The target is glutaredoxin from Gammaproteobacteria.

Target sequence: MNEVVIFTTRWCPFCIRAKALLDRKAVVYQEVAVDGDAAMRQEMAEAAGATSVPQIWIGGQHIGGCDQLYGLERSGGLDPLLAC

Starting antibody Fv, with heavy (HC) and light (LC) chains each numbered sequentially: VH: QVQLQQSDAELVKPGASVKISCKASGYNSNKYFMHWVKQKPEQGLEWIGYIWQKFGATKYNEKFKGKATLTADKSSSTAYMQLNSLTSEDSAVYFCKMFVMQYWGQGTTLTVSS VL: DIVMTQSQKFMSTSLGNRVSVTCKASQNVKYRLAWFQQKPGQSPKTLIYSANKRLSGVPDRFTGSGSGTDFTLTINNVQSEDLAEYFCQQVFDDPETFGGGTKLEIK

Here is the predicted structure of the unmutated complex.
């Protein structure tokens, strides 16, 4: 079972949508809320190479945001990645 | 298969500092988040904070800001918690735990005695 | 901070019985609740995550239920090895917080 990390803000629709998919998969994930946390948001941006939320890692692999997560689901790539 | 090995029990005097280690083994790649928890029999369990081991970023329970400092050494797969300005209230068992709640270290007993 | 309350501090039961440990959150934590077991002299062991999902290797006699503010850990067919303290934990909002624990004794 791989570690899943998602960076979010409270009112982000894409964050809500990404978490909904993870919840449907019964994934235990670490949510890092960056609301009002400029230092943590900068760490996310450096690690992801992007400033937007959500940003998702699975097993240390940067997946990207909501679109990339759903793309993996549609292609059948998400379940194998979570299981590793 | 994942094992978290914590450093040995500590007996220290008030005002001192201590650094507790937590070494992960059997884990194959990225160690994103190590959480730390304090347990006292009468006060129960308290979440101290976490460190995102890969990048060193931390988040703390406000109660422990200034008391605890979380660090990590990526090359040795070891996370550390330093506790400063120790008092008898810091006497407790401290656990590291990995990835939300799945793997717990064996605990490190800290006794602060004058 | 979200306060987690386990109103039953101590429970006693017999082998084979069904026992329920309750946990109340001071505000809605949705499904982001875990249950863990701590046997005397041991470190905690996680049993349930996301309110109702058993971790691999946890016997199916352990069942989590509830959402929002009211949560229950049910132990069916209680075994002698279930002698332990049981804690709930919310992971919905920082700081993560724990219930006060429920000690289960097997007669």
């Amino acid at each position: 079972m791989n570690e899943v990390v998602i960076f979010t803000t409270r009112w982000c629709p894409f964050c809500i949508r990404a978490k909904a998919l993870l919840d449907r998969k019964a994934v235990v994930y670490q949510e890092v809320a960056v609301d009002g946390d400029a230092a943590m948001r900068q760490e996310m941006a450096e690690a992801a190479g992007a400033t937007s939320v959500p940003q998702i890692w699975i097993g240390g692999q940067h997946i990207g945001g909501c679109d990339q997560l759903y793309g993996l689901e549609r292609s059948g790539g998400l379940d194998p990645l979570l299981a590793c | 298969q994942v094992q978290l090995q914590q450093s040995d029990a500590e007996l220290v005097k008030p005002g001192a500092s201590v650094k507790i280690s937590c070494k992960a083994s059997g884990y194959n790649s990225n160690k994103y988040f190590m959480h730390w928890v304090k347990q006292k029999p009468e006060q129960g369990l308290e979440w101290i904070g976490y460190i995102w081991q890969k990048f060193g970023a931390t988040k703390y329970n406000e109660k422990f800001k200034g008391k605890a400092t979380l660090t990590a050494d990526k090359s040795s797969s070891t996370a550390y918690m330093q506790l400063n300005s120790l008092t008898s209230e810091d006497s407790a068992v401290y656990f590291c735990k990995m990835f939300v709640m799945q793997y717990w270290g064996q605990g490190t007993t800290l006794t602060v005695s004058s | 901070d979200i306060v987690m309350t386990q109103s039953q501090k101590f429970m006693s039961t017999s082998l084979g019985n069904r026992v329920s440990v309750t946990c109340k959150a001071s505000q809605n934590v949705k499904y982001r609740l875990a249950w863990f077991q701590q046997k005397p002299g041991q470190s905690p062991k996680t049993l349930i995550y996301s309110a109702n999902k058993r971790l691999s290797g946890v016997p199916d006699r352990f069942t989590g239920s509830g959402s929002g503010t009211d949560f229950t850990l049910t132990i069916n067919n209680v075994q002698s090895e279930d002698l332990a303290e049981y804690f709930c934990q919310q992971v919905f909002d920082d700081p993560e917080t724990f219930g006060g624990g429920t000690k289960l004794e097997i007669k």

All structures and binding effects here are predictions from modelled interfaces, not measurements.

The first mutant, HC K31G + LC D94E, is predicted to boost binding. HC residue 31, in CDR-H1, only grazes target Glu3 as either lysine or glycine, and LC residue 94 has no steady contact before or after. Elsewhere, LC Asp93 gains a salt bridge to target Arg10, while HC Phe99 leaves target Val28. The mutated residues' own contacts do not explain the gain. This mutant becomes the baseline.

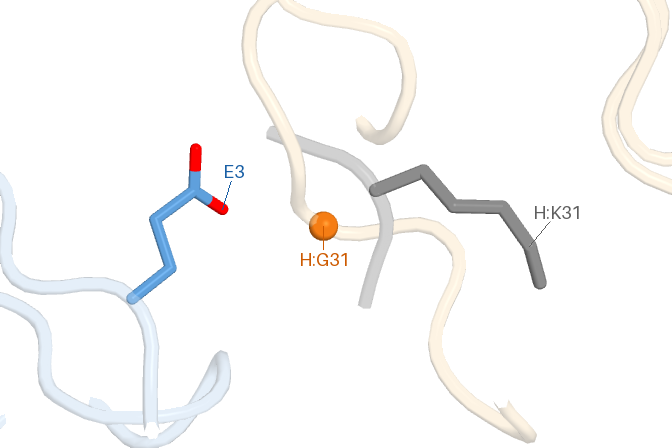
HC K31G beside target Glu3, with the old side chain in gray, the new in orange and target residues in blue. The close-ups each come from a single predicted structure, whose polar contacts are dashed; the text goes by what most predictions agree on, which may be fewer bonds.

With HC Y50Q + A57K + F99M and LC Y49I, predicted affinity is far lower. In the baseline, HC Tyr50 lies against target Val32, Ala57 against Met40 and Glu43, and Phe99 against Tyr29 and Gln30, while LC Tyr49 covers Val28. The mutant cannot be placed reliably on the target. Removing three aromatic rings at once may cost too much contact surface.

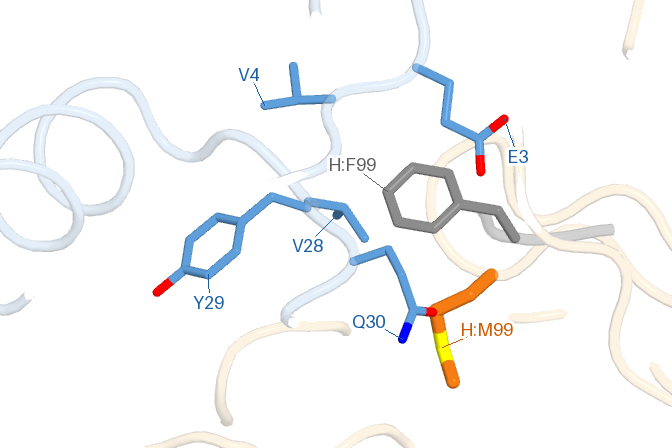
HC F99M near target Val28, Tyr29 and Gln30.

HC F99S and LC R32H + D93Q together come out behind in the prediction. They remove the CDR-H3 ring that rests on target Tyr29 and Gln30, along with two salt bridges, LC Arg32 to target Glu31 and LC Asp93 to target Arg10. No dependable binding mode emerges, so these losses cannot be weighed separately.

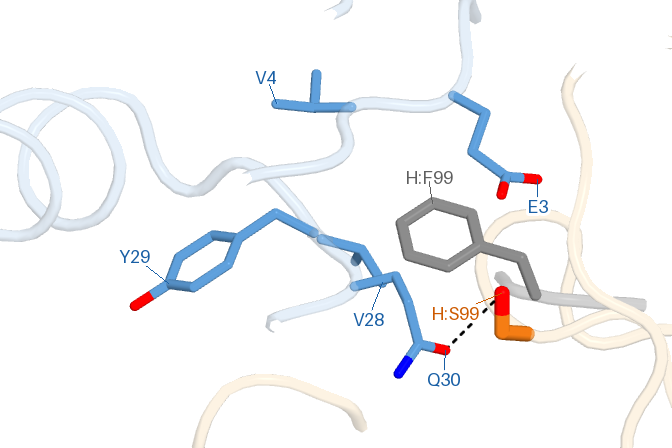
HC F99S near target Val28, Tyr29 and Gln30.

The modelled interaction gets much weaker with HC Y32K + F55L + F99A and LC Y49K. The four original rings meet target Glu3, Ala47, Tyr29 and Val28, respectively. Alanine cannot fill the space of a phenylalanine, and lysine is probably a poor partner for the nonpolar Val28, although the mutant's placement is too uncertain to show either effect.

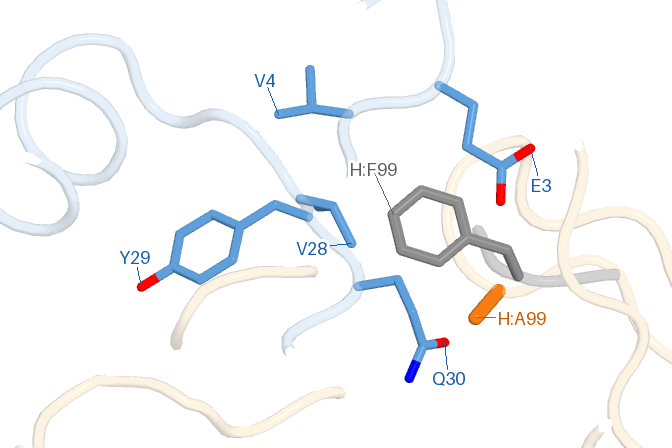
HC F99A near target Val28, Tyr29 and Gln30.

HC F33S + Y50M + F99N is predicted to diminish binding sharply. The baseline's Phe33 spans target Val5, Gln30 and Val32, with Tyr50 and Phe99 covering neighboring parts of the same strands. The model finds no convincing fit for the mutant, perhaps because small polar side chains now replace two of these rings.

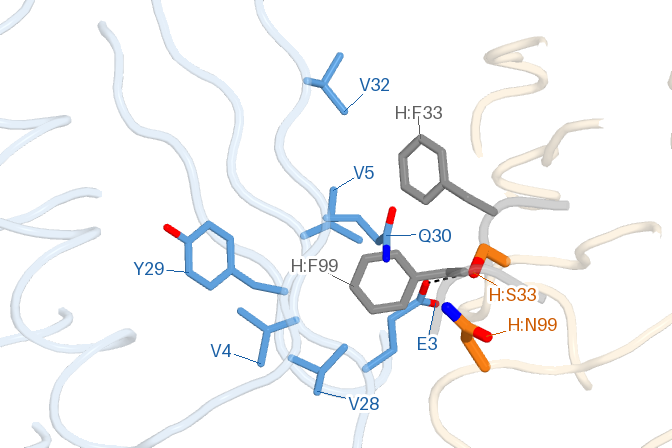
HC F33S + F99N near target Val5, Tyr29, Gln30 and Val32.

For HC Y50I + F99W + V100L, predicted affinity is also much lower. Tyr50 gives up its ring beside target Val32, while Phe99 and Val100, near target Tyr29 and Met1 respectively, both grow. The new geometry is unresolved, but keeping these positions hydrophobic is evidently not enough.

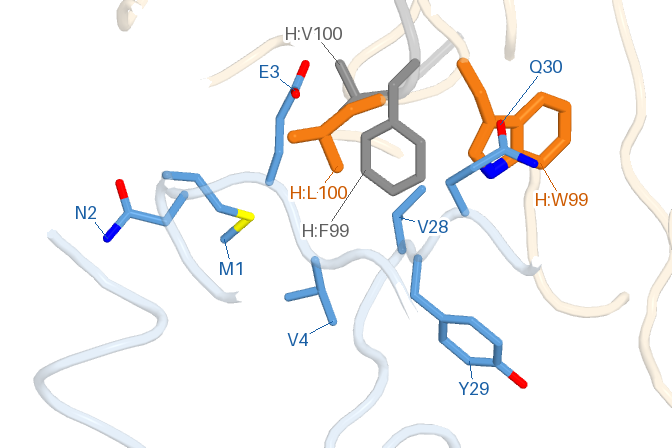
HC F99W + V100L near target Met1, Glu3, Val28 and Tyr29.

The mutant HC F55M + V100N with LC Y49L comes out ahead in the prediction. The flexible Met55 in CDR-H2 reaches both Glu43 and Ala47 on a target helix, where phenylalanine met only Ala47. Asn100 brushes the target's first three residues, and LC Leu49 keeps Val28 but loses a hydrogen bond to the Ala26 backbone. The Fv shifts, bringing HC Trp52 onto target Glu43 and Met44. Broader helix coverage may outweigh the backbone hydrogen bonds lost at target Glu3. All three mutations enter the baseline.

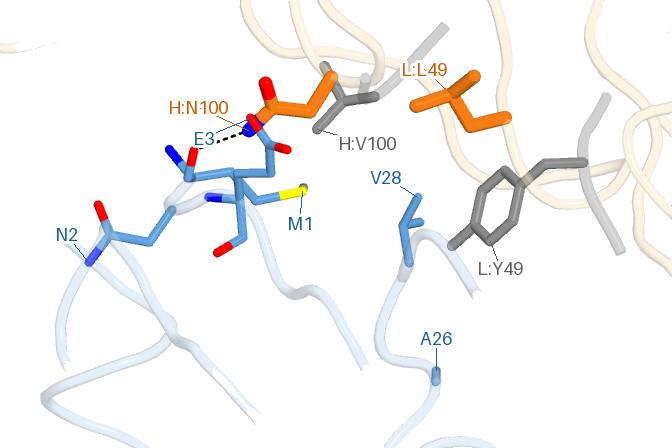
HC V100N and LC Y49L near target Met1, Glu3, Ala26 and Val28.

HC F33Y + W52Y + F99S falls far behind in the prediction. It adds a hydroxyl to the ring facing target Val5 and Val32, shrinks the tryptophan spanning Phe7, Trp57 and the helix, and removes the ring over Val28 to Gln30. With no trustworthy model of the complex, the cause remains open.

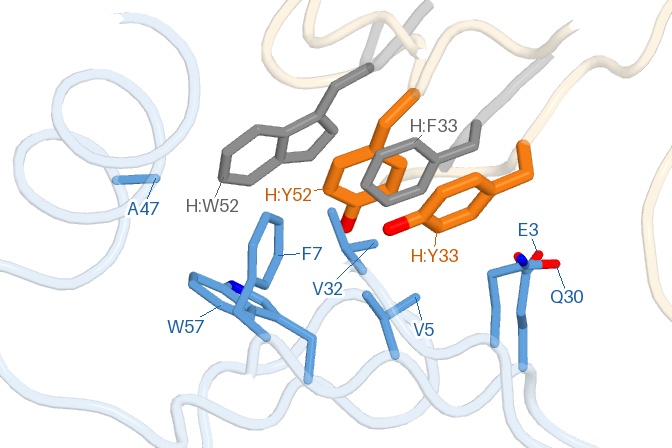
HC F33Y + W52Y near target Val5, Phe7, Val32 and Trp57.

With HC W52Y + N100S, the modelled interaction gets much weaker. Trp52 touches target Phe7, Glu43, Met44, Ala47 and Trp57, whereas tyrosine keeps only Phe7 as the Fv shifts. Ser100 loses the light contact with the target's N-terminus. In this setting, the smaller ring seems unable to cover the hydrophobic patch, though the serine may share the cost.

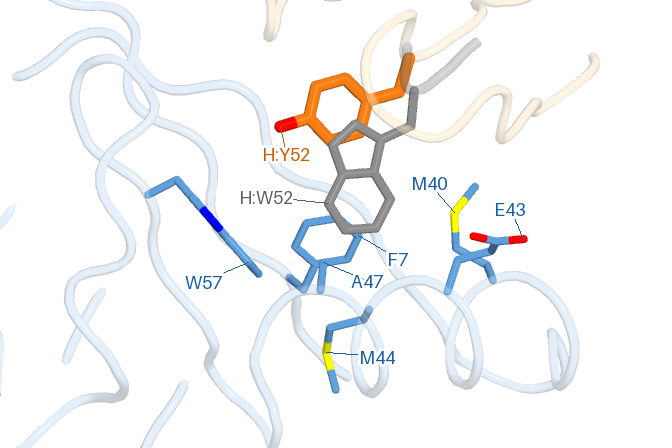
HC W52Y near target Phe7, Met44, Ala47 and Trp57.

Predicted affinity is higher for LC L49H + V91Y. The framework residue His49 rests on target Val28, as leucine did, and Tyr91 in CDR-L3 just reaches that valine, where Val91 had no steady contact. Enclosing Val28 with rings may help, but salt bridges to target Glu31 and Asp37 disappear, so the contacts explain the gain only in part. The baseline takes both mutations.

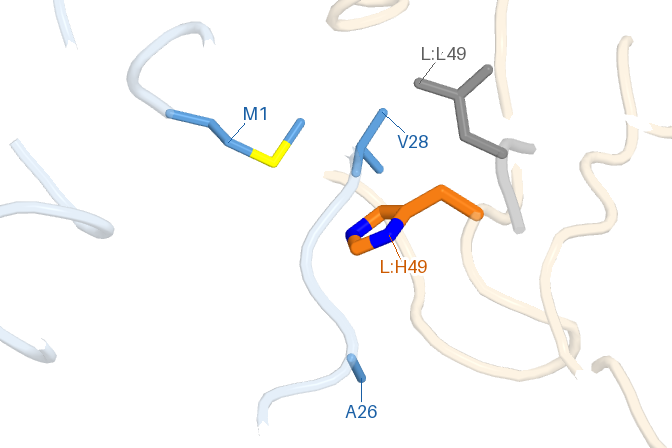
LC L49H near target Met1, Ala26 and Val28.

HC Y32V with LC H49Y leaves predicted affinity about the same. HC Val32 loses the tyrosine's contact with target Glu3, while LC Tyr49 adds target Met1 to Val28 and HC Asn100 gains hydrogen bonds to Glu3. Gains and losses may cancel, and the baseline is unchanged.

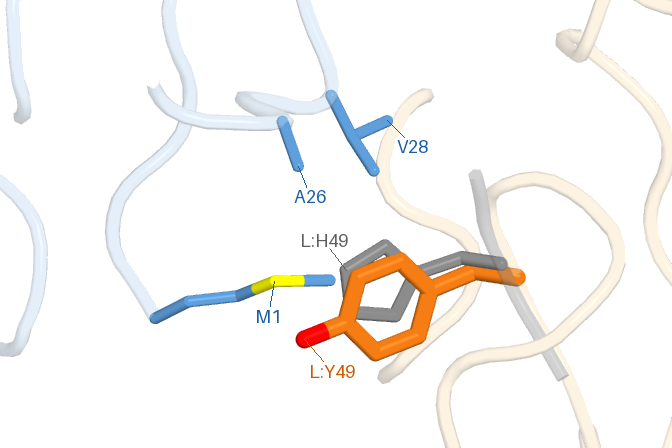
LC H49Y near target Met1, Ala26 and Val28.

HC F33V + W52Y + F99L is predicted to boost binding. Val33 keeps only target Gln30 of the ring's former partners, but Leu99 retains Val28, Tyr29 and Gln30, and both gain backbone hydrogen bonds to target Glu3. The Fv shifts so that Tyr52 lies on target Val5 and Phe7, HC Met55 reaches Phe7 and HC Lys54 meets Trp57. Smaller nonpolar side chains may let the loops settle closer, with neighbors covering what tryptophan vacates. W52Y, present in two unfavorable mutants, thus appears to depend on context. This becomes the baseline.

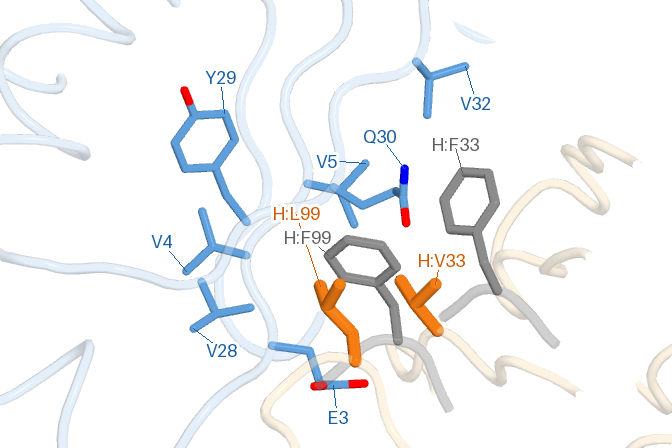
HC F33V + F99L near target Glu3, Val28, Tyr29 and Gln30.

For HC N100D with LC R32Q, predicted affinity is far lower. Asn100 hydrogen-bonds to the backbone of target Met1, a bond that aspartate loses while placing a negative charge near Glu3. In this baseline, LC Arg32 forms a salt bridge with target Asp23 and a hydrogen bond to the Tyr29 backbone, and glutamine makes neither. Both mutations plausibly suit these acidic sites less well.

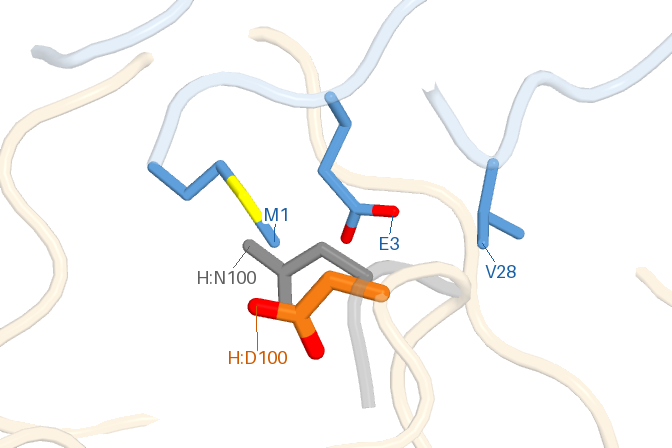
HC N100D near target Met1, Glu3 and Val28.

The modelled interaction gets weaker with HC L99I and LC R32M. Ile99 preserves the leucine's contacts and adds packing against target Glu3, but LC Met32 only skims target Asp23 and Tyr29. The lost salt bridge and hydrogen bond are the likelier cause, although neither mutation is tested alone.

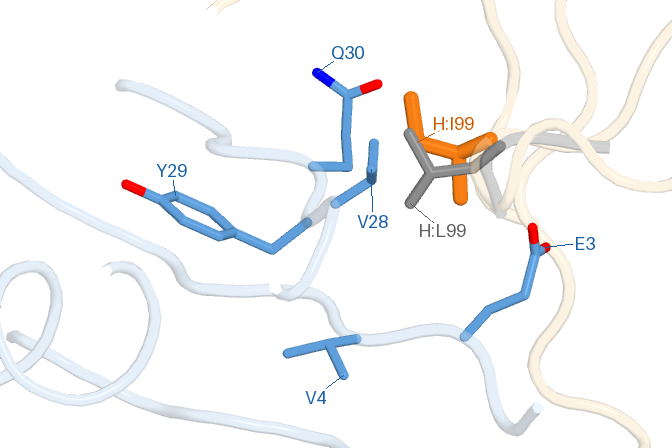
HC L99I near target Glu3, Val28, Tyr29 and Gln30.

HC Y32V + A57V with LC R32K + H49Y comes out ahead in the prediction. HC Val57 extends the alanine's contact with target Met40 to Phe7 and Val32. LC Lys32 preserves the salt bridge to target Asp23 and hydrogen-bonds to Tyr29. LC Tyr49, the starting residue restored, covers target Ala26 as well as Val28, while HC residue 32 remains marginal. Since HC Y32V with LC H49Y was neutral on an earlier baseline, fuller hydrophobic packing by Val57 is a plausible, though unisolated, source of the gain. All four mutations carry forward.

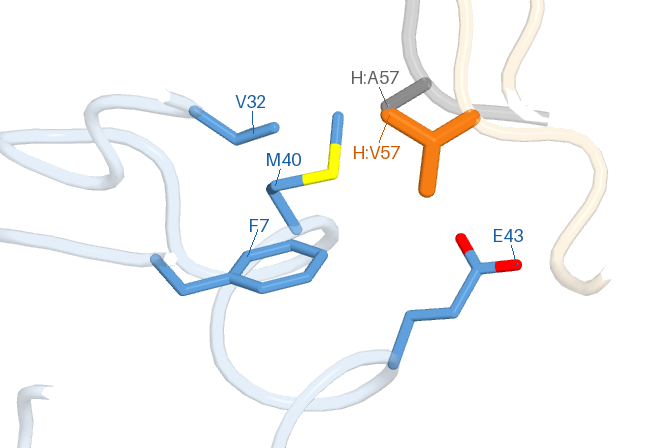
HC A57V near target Phe7, Val32 and Met40.

HC G31D + Y50E with LC S50R is predicted to diminish binding greatly. Each new residue makes a hydrogen bond: HC Asp31 to the target's Gly60 backbone, HC Glu50 to Gln30, and LC Arg50 to the Asp23 backbone. However, HC His35 loses its bond to target Gln30, and HC Tyr27 its bond to Met1. Stripping water from the new charges may cost more than their contacts repay. The baseline stands.

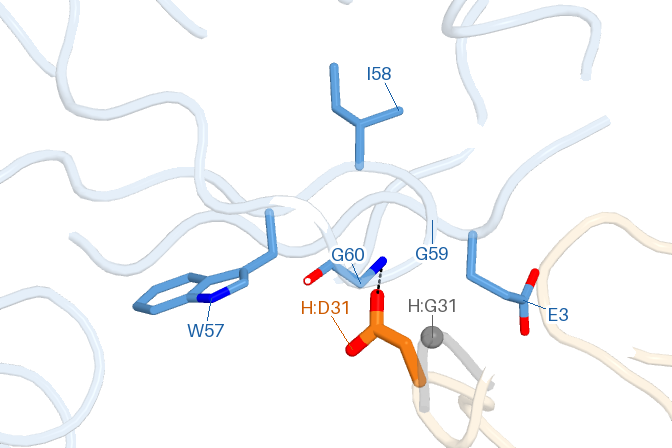
HC G31D near target Glu3, Gly59 and Gly60.

The best design combines HC K31G + Y32V + F33V + W52Y + F55M + A57V + F99L + V100N with LC R32K + V91Y + D94E, and its predicted affinity is far higher than that of the start.

Final sequence: VH: QVQLQQSDAELVKPGASVKISCKASGYNSNGVVMHWVKQKPEQGLEWIGYIYQKMGVTKYNEKFKGKATLTADKSSSTAYMQLNSLTSEDSAVYFCKMLNMQYWGQGTTLTVSS VL: DIVMTQSQKFMSTSLGNRVSVTCKASQNVKYKLAWFQQKPGQSPKTLIYSANKRLSGVPDRFTGSGSGTDFTLTINNVQSEDLAEYFCQQYFDEPETFGGGTKLEIK

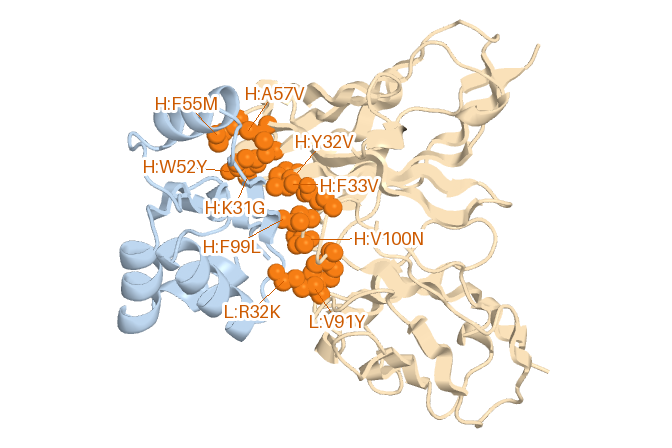
The final complex, with the target pale blue, the binder pale orange and side chains that differ from the start as orange spheres.

Against this glutaredoxin, the predictions favor a fitted nonpolar surface supported by specific polar contacts. HC Tyr52, Met55 and Val57 share the target patch formed by Val5, Phe7, Val32, Met40, Ala47 and Trp57. HC Val33 and Leu99 lie along target Val28 to Gln30 while their backbones bond to Glu3, and LC Tyr49 and Tyr91 flank Val28. The favored polar partners are a neutral amide at HC 100 for the target's N-terminus, a positive side chain at LC 32 for Asp23, and HC His35 and Tyr50 at Gln30.

The predictions disfavor mutants that replace HC Tyr50, make HC 99 very small, polar or as bulky as tryptophan, remove the charge at LC 32, or bring acidic residues near target Glu3. Shrinking HC Trp52 is favored only alongside the smaller nonpolar residues at HC 33 and 99. Because every mutant changes several residues, these preferences are inferences from combinations.